# Editing a nanobody against an HMA domain-containing protein

The target is an HMA (heavy-metal-associated) domain-containing protein from the Microgenomates group of bacteria, and the sequence used may be just one domain of it.

Target sequence: MKTGRAEAEGADAEANSMSEPHIQTVRISGITCGACVRLITRKLSQMEEVDAVVSVDLNGLVHAAVNKTCTEEDFEQALTGTLYTVESIQ

The binder is a nanobody, numbered sequentially along its chain rather than by an antibody scheme.

Starting design: QVQLVESGGGLVQAGGSLRLSCAASESISSFFMMGWFRQAPGPEREFVATILIALDKTYYRNSVKGRFTISRDNAKNTVYLQMNNMKPEDTAVYYCAASRDIGSFSAESFSYWGQGTQVTVSS

A model of the two together, with the target as the first chain:
């Protein structure tokens, strides 16, 4: 969500350190089938920081292209209401 | 042996445009990602743009977003970088790179490299 912030975001020191796009690799427990892959892809793709879920494999490894580095809590919040949990990032 | 050959570099006035080409010796569909990097005086190659070939997704360094466009032509096994509204800060040697695997958008994730083409933007 990039709308509505026309004011002095230039004062936000965080923008200097984290603005380039990159891939985060996240391990998620509970992935067993294609339906899991589709649900996780949908949930993570709804995150503002995530441009695309590039891959989700059945071993639990997820690659996400992001515009800002996400924390484990950020990914966990996206999975709220599901049975899937974040084990680690990287 | 994979070969990547860049062309299209040269001298351009600030505000001008250049188009770089990167011809691959094999089908670009064999790569997961291809991209452009640049190196000004200094030790590191800076990420400029990446295309995920099968997904047709593109990513740009923030300082070039809106001015540069990465694209591809599968029939010609070629990836392009259209550079518009160029600035003196864009002056660098530009490198084409490719990887068969997903990784980061940083240079260490790319296994195949071209020789580079010089781009100079005069003020």
């Amino acid at each position: 969500m990039k709308t509505g912030r026309a004011e002095a975001e230039g004062a936000d020191a965080e923008a200097n350190s984290m603005s380039e796009p990159h891939i985060q690799t996240v391990r998620i427990s509970g992935i067993t089938c294609g339906a899991c892959v589709r649900l996780i892809t949908r949930k993570l793709s709804q995150m503002e920081e995530v441009d695309a879920v590039v891959s989700v494999d059945l071993n639990g490894l997820v690659h996400a292209a992001v515009n800002k580095t996400c924390t484990e809590e950020d990914f966990e919040q996206a999975l709220t209401g599901t049975l899937y949990t974040v084990e680690s990032i990287q | 042996q994979v070969q990547l050959v860049e062309s299209g570099g040269g001298l351009v006035q600030a505000g001008g445009s250049l188009r770089l080409s990167c011809a691959a010796s094999e089908s670009i569909s064999s790569f997961f990602m291809m991209g452009w990097f640049r190196q000004a005086p200094g030790p590191e190659r800076e990420f400029v743009a990446t295309i995920l070939i099968a997904l047709d997704k593109t990513y740009y360094r923030n300082s070039v977003k809106g001015r540069f466009t990465i694209s591809r032509d599968n029939a010609k096994n070629t990836v392009y970088l259209q550079m518009n509204n160029m600035k003196p800060e864009d002056t660098a040697v530009y490198y084409c790179a490719a990887s068969r695997d997903i990784g980061s958008f940083s240079a260490e994730s790319f296994s195949y490299w071209g020789q580079g083409t010089q781009v100079t933007v005069s003020s």

The site on the target combines a loop (Ser19, Glu20, Pro21) with strand residues His22, Ile23, Asp51 to Ser55, His63 and Ala65. The structures and binding effects below may be plausible, but all are computed, not measured.

## Trial 1

The first binder edits are Ile102Met/Ser104Asp/Phe105Trp, all in CDR3. Ile102 packs against target Val54 and His63, Ser104 grazes target Ile23, and Phe105 lies across target Pro21, His22 and Ile23.

The variant comes out far behind the starting design in the prediction, with no reliable pose. A longer chain, a new charge and a larger ring arrive together, so the loss cannot be assigned to any one.

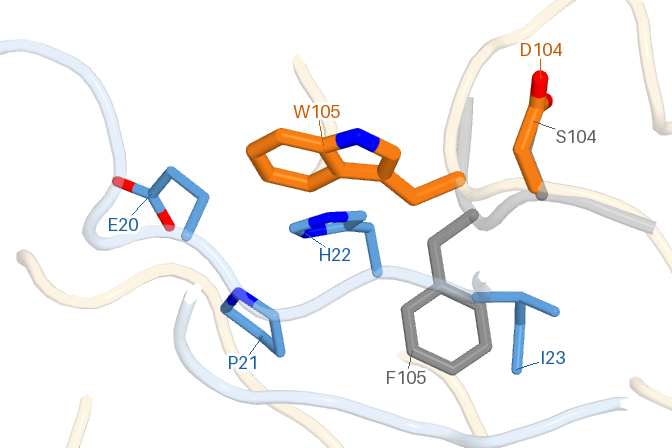
Binder Phe105Trp and Ser104Asp overlaid on the earlier pose near target Glu20 to Ile23, with old side chains gray, new ones orange and target residues blue. Only one of the repeated predictions is pictured each time, with dashes for its possible hydrogen bonds; the description keeps to bonds found in a majority of the models.

## Trial 2

Leu52Phe/Ile102Leu changes the binder on both sides of target Val54. Leu52 reaches it from CDR2, and Ile102 touches both it and target His63.

The calculation strongly disfavors the pair and cannot place the binder with confidence. Both residues stay hydrophobic, so shape may matter: phenylalanine adds bulk, and leucine moves the branch away from the backbone.

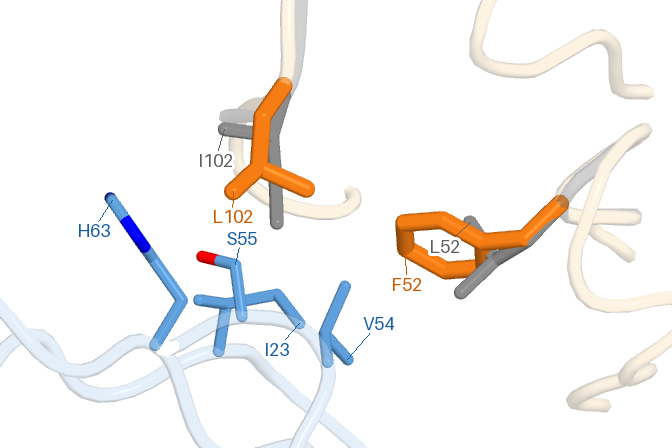
Binder Ile102Leu and Leu52Phe overlaid on the earlier pose, with target Ile23, Val54, Ser55 and His63.

## Trial 3

Next comes Tyr59Phe/Gly103Ser. In CDR2, Tyr59 rests on target Pro21, Asp51 and Ala65 and hydrogen-bonds to Asp51. In CDR3, Gly103 only brushes target Ile23.

This variant is predicted to bind more tightly and becomes the best design so far. Phe59 keeps the packing without the hydrogen bond, Ser103 still just brushes Ile23, and binder Phe105 now reaches target Ala65. The hydroxyl appears dispensable, although the gain could also come from serine restraining a flexible loop.

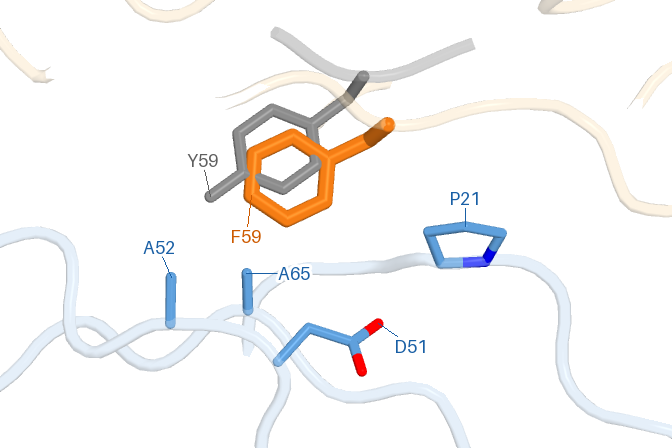
Binder Tyr59Phe beside target Pro21, Asp51, Ala52 and Ala65.

## Trial 4

Phe59Tyr/Ile102Ser restores the hydroxyl on the binder ring facing target Pro21, Asp51 and Ala65, and replaces the isoleucine on target Val54 and His63.

The modelled interaction gets much weaker, and no dependable pose emerges. Tyr59 is compatible with a pose in the starting design, so suspicion falls on Ser102, probably too small and polar to cover this patch.

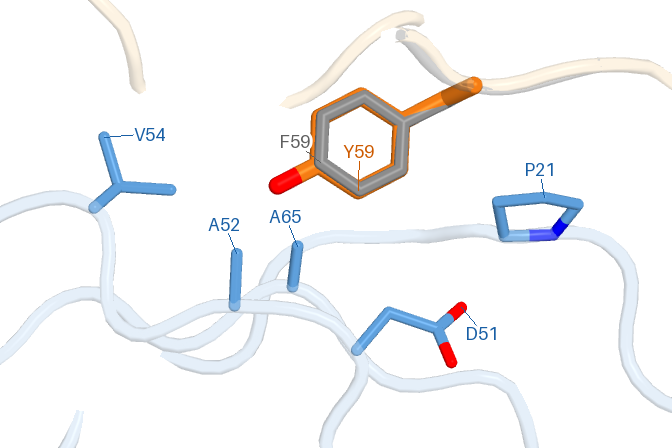
Binder Phe59Tyr overlaid on the earlier pose, with target Pro21, Asp51, Ala52, Val54 and Ala65.

## Trial 5

Ile102Arg/Ser104Arg puts arginines into CDR3, replacing the residue on target Val54 and His63 and the one at the edge of target Ile23.

The pair is predicted to be strongly deleterious, leaving the binder's placement uncertain. Long, charged side chains are plausibly a poor match for a largely nonpolar patch, though either edit could be responsible.

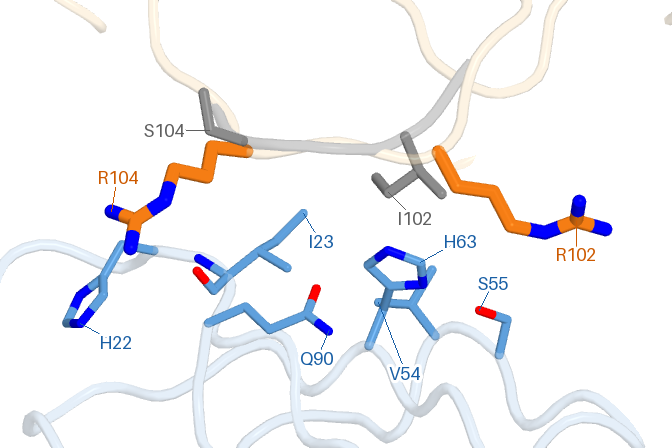
Binder Ile102Arg and Ser104Arg overlaid on the earlier pose, near target His22, Ile23, Val54 and His63.

## Trial 6

Glu108Ser/Ser109Gly alters two later CDR3 residues, neither in steady contact with the target.

The variant comes out ahead in the prediction, and both edits join Phe59 and Ser103 in the best design so far. The new residues make no steady contact either, so contacts do not explain the gain. Losing a negative charge or freeing the loop backbone might contribute.

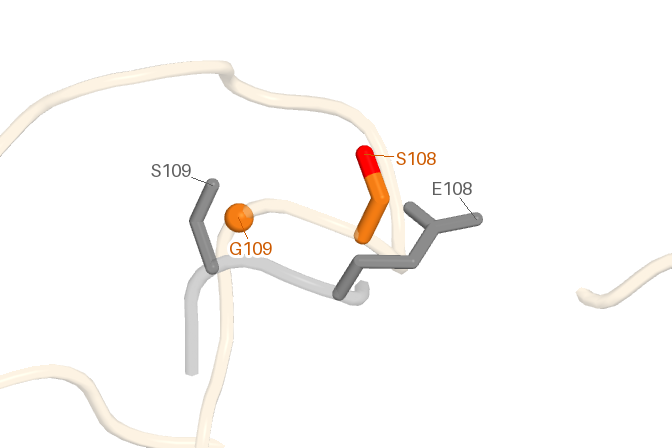
Binder Glu108Ser and Ser109Gly, with no target residue close enough to draw.

## Trial 7

The edits are Phe59Tyr/Ile102Val/Ser103Glu. In the best design so far, Phe59 covers target Pro21, Asp51, Ala52 and Ala65, Ile102 meets target Ile23, Val54 and His63, and Ser103 grazes Ile23.

This combination is predicted to bind more weakly and is dropped. Tyr59 regains the hydrogen bond to Asp51, and binder Lys57 forms a salt bridge with the same aspartate. However, Tyr59 loses Ala52, Val102 loses Ile23, and binder Phe105 loses Ala65, while Glu103 only skims target Ile23, Thr25 and His63. The added polar contacts may not make up for the lost packing.

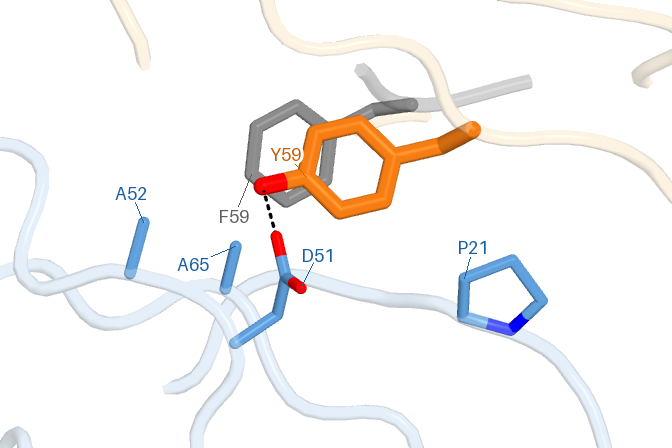
Binder Phe59Tyr next to target Pro21, Asp51, Ala52 and Ala65.

## Trial 8

Leu52Ile/Ile102Met/Phe105Ile exchanges three hydrophobic binder residues. Leu52 touches target Val54, Ile102 touches target Ile23, Val54 and His63, and Phe105 spans target Pro21 to Ile23 and Ala65.

The calculation heavily disfavors the variant and finds no trustworthy pose. As in trial 1, Met102 accompanies a replacement of Phe105, so their effects remain entangled. Hydrophobicity alone does not seem sufficient.

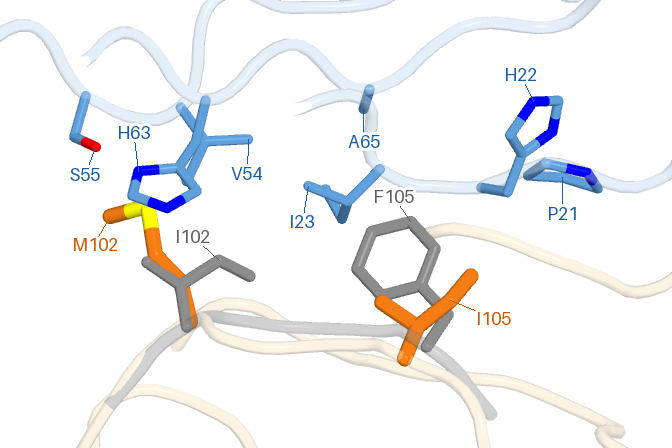
Binder Phe105Ile and Ile102Met overlaid on the earlier pose, with target Pro21 to Ile23, Val54, His63 and Ala65.

## Trial 9

Phe32Glu/Ile102Val/Ser103Arg extends the edits to CDR1, where Phe32 leans on target Val54. Ile102 sits on target Ile23, Val54 and His63, and Ser103 is at the fringe of Ile23.

The set is predicted to be neutral and is not kept. Glu32 has no steady contact, Val102 holds Ile23 and Val54 but not His63, and Arg103 remains marginal. Binder Leu55 also leaves Val54, and binder Phe59 leaves target Ala52. The contacts do not explain why these losses cost so little, but Phe32 appears nonessential here.

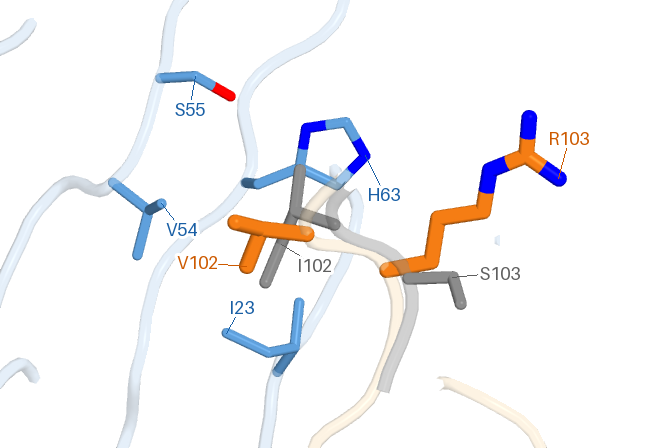
Binder Ile102Val and Ser103Arg near target Ile23, Val54, Ser55 and His63.

## Trial 10

Ser104Thr/Phe105Leu changes the binder serine that skims target Ile23 and the ring lying over target Pro21, His22, Ile23 and Ala65.

The variant falls far behind in the prediction, and its pose is uncertain. Threonine adds only a methyl group at a marginal position, so the likelier cause is leucine, which lacks the ring's broad, flat face.

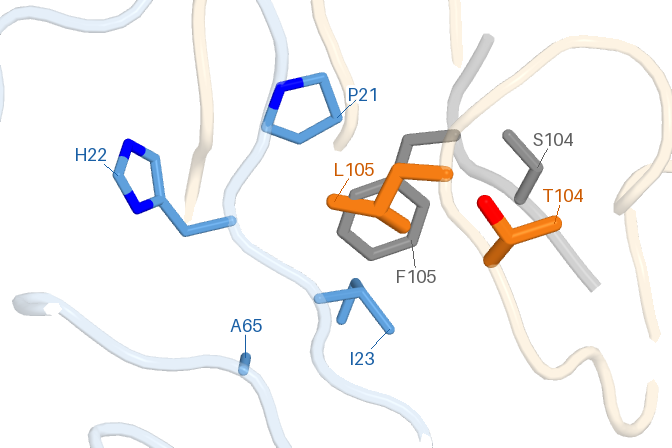
Binder Phe105Leu and Ser104Thr beside target Pro21, His22, Ile23 and Ala65.

## Trial 11

Phe32Arg/Phe105Trp replaces two binder rings, one on target Val54 and one on target Pro21 to Ile23 and Ala65.

Predicted binding is much weaker, with no convincing pose. Position 32 tolerates glutamate in trial 9, which points toward Trp105 being too large, although arginine could bring problems of its own.

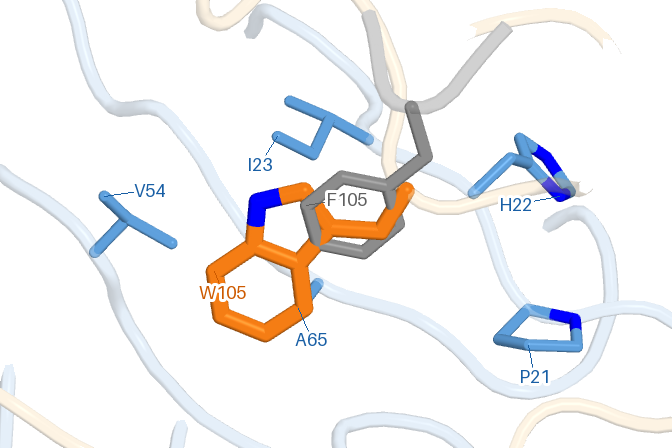
Binder Phe105Trp among target Pro21, His22, Ile23, Val54 and Ala65.

## Trial 12

Ser104Gln/Phe105Leu revisits the serine bordering target Ile23 and the phenylalanine over target Pro21 to Ile23 and Ala65.

The edits are predicted to be highly deleterious, and the binder has no reliable placement. The result matches trial 10 despite a different residue at 104, which strengthens the case against Leu105.

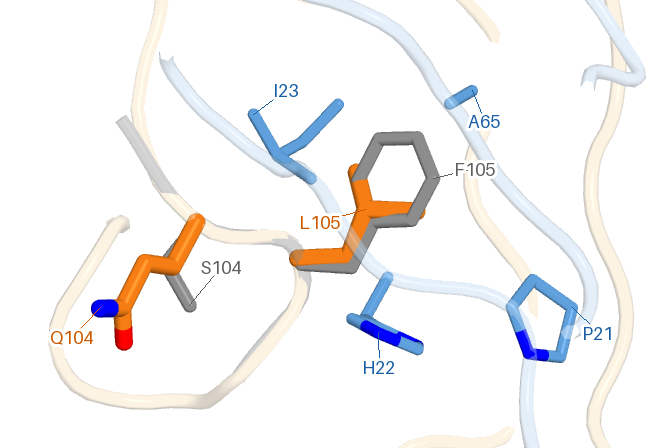
Binder Phe105Leu and Ser104Gln overlaid on the earlier pose, with target Pro21, His22, Ile23 and Ala65.

## Trial 13

Leu52Ala/Phe105Leu shortens the CDR2 residue on target Val54 and replaces the CDR3 ring on target Pro21 to Ile23 and Ala65.

The modelled interaction weakens sharply, again without a dependable pose. Leu105 now gives this result with Ser104 untouched, making it the common suspect. The effect of Ala52 in the binder cannot be separated from it.

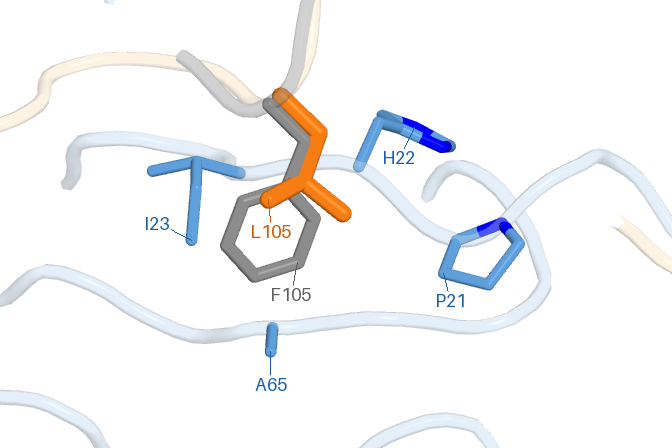
Binder Phe105Leu overlaid on the earlier pose, with target Pro21, His22, Ile23 and Ala65.

## Trial 14

The edits are Leu52Ile/Asp101Glu/Ile102Val. Leu52 packs against target Val54, Asp101 in CDR3 has no steady contact, and Ile102 meets target Ile23, Val54 and His63.

The calculation favors this variant, and all three edits enter the best design so far. Ile52 stays on Val54, Glu101 makes no steady contact, and Val102 packs only against His63. Contacts do not account for the gain, and no single edit can claim it. Valine shares isoleucine's branch next to the backbone, which may be why it is tolerated at 102. Ile52 also looks an unlikely cause of the loss in trial 8.

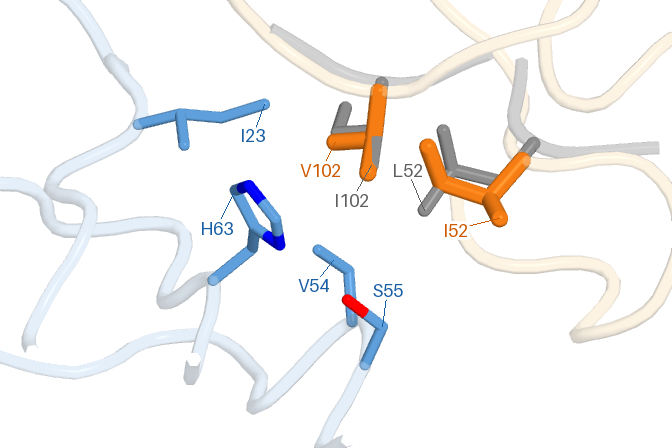
Binder Ile102Val and Leu52Ile near target Ile23, Val54, Ser55 and His63.

## Trial 15

Ser103Arg/Phe110Tyr changes a CDR3 residue that grazes target Ile23 and another with no steady target contact.

The variant comes out about level in the prediction and is not carried forward. Arg103 still only grazes Ile23 and Tyr110 makes no steady contact, while binder Phe59 picks up target Pro21. Both edited positions probably lie too far out to matter much.

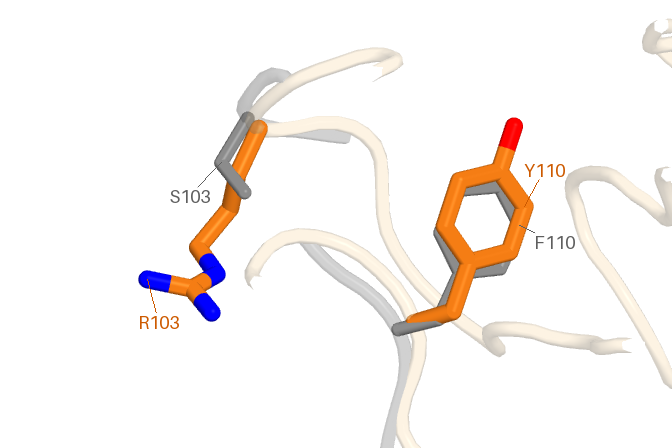
Binder Ser103Arg and Phe110Tyr, with no target residue near enough to show.

## Trial 16

Ala54Ser/Ser103Arg pairs an edit to the binder's Ala54, a CDR2 residue without steady target contact, with one to the serine bordering target Ile23.

The predicted effect is neutral, so the best design so far stands. Ser54 makes no steady contact and Arg103 barely reaches Ile23. As in trials 9 and 15, the arginine seems to be accommodated at the rim, where its charge can stay solvated.

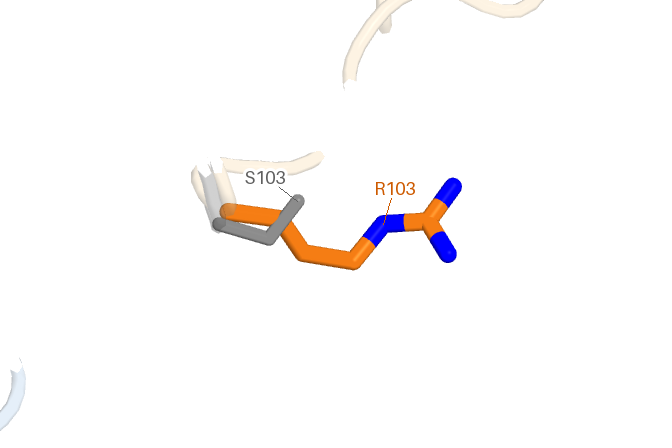
Binder Ser103Arg, with no target residue within drawing range.

## The final design

The overall best is the design from trial 14, which carries Leu52Ile/Tyr59Phe/Asp101Glu/Ile102Val/Gly103Ser/Glu108Ser/Ser109Gly. It comes out far ahead of the start in the prediction, and its modelled interface is moderately confident.

Final sequence: QVQLVESGGGLVQAGGSLRLSCAASESISSFFMMGWFRQAPGPEREFVATIIIALDKTFYRNSVKGRFTISRDNAKNTVYLQMNNMKPEDTAVYYCAASREVSSFSASGFSYWGQGTQVTVSS

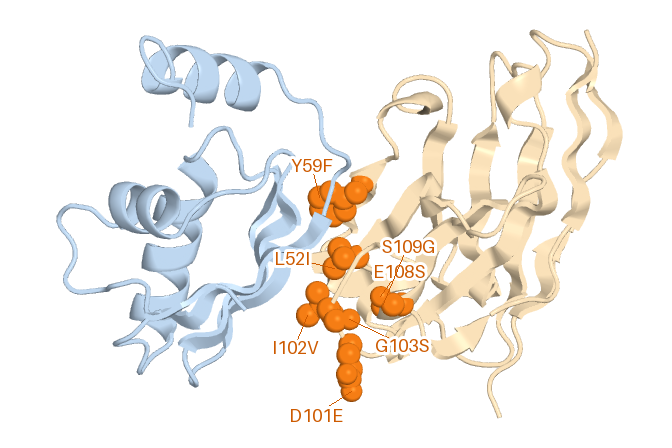
The whole final complex, with the target pale blue, the binder pale orange and side chains that differ from the start as orange spheres.

## What this target wants from a binder

The predictions favor a largely nonpolar interface with closely fitted side chains. Binder Phe105 covers target Pro21, His22, Ile23 and Ala65. Every variant with tryptophan, leucine or isoleucine there loses its pose, although each carries other edits too.

At binder position 102, beside target His63, the predictions favor valine or isoleucine. Methionine, leucine, serine and arginine appear only in strongly disfavored combinations and are best avoided. Target Val54 is covered by binder Phe32, Leu55 and a medium-sized aliphatic residue at 52, either isoleucine or leucine. Of these, Phe32 appears replaceable.

Binder position 59 presents a ring to target Asp51, Ala52 and Ala65. Phenylalanine features in the favored designs, and restoring polar contacts to Asp51 brings no predicted gain in the combination tried. The framework completes the interface with Phe47 on target Pro21 and Asn62 hydrogen-bonding to target Ser19 and Glu20, though neither is tested by an edit.

The predictions leave more freedom at binder positions 54, 103 and 110. They also favor combinations containing Glu101, Ser108 and Gly109, so CDR3 residues without steady target contact are worth varying while Phe105 stays in place.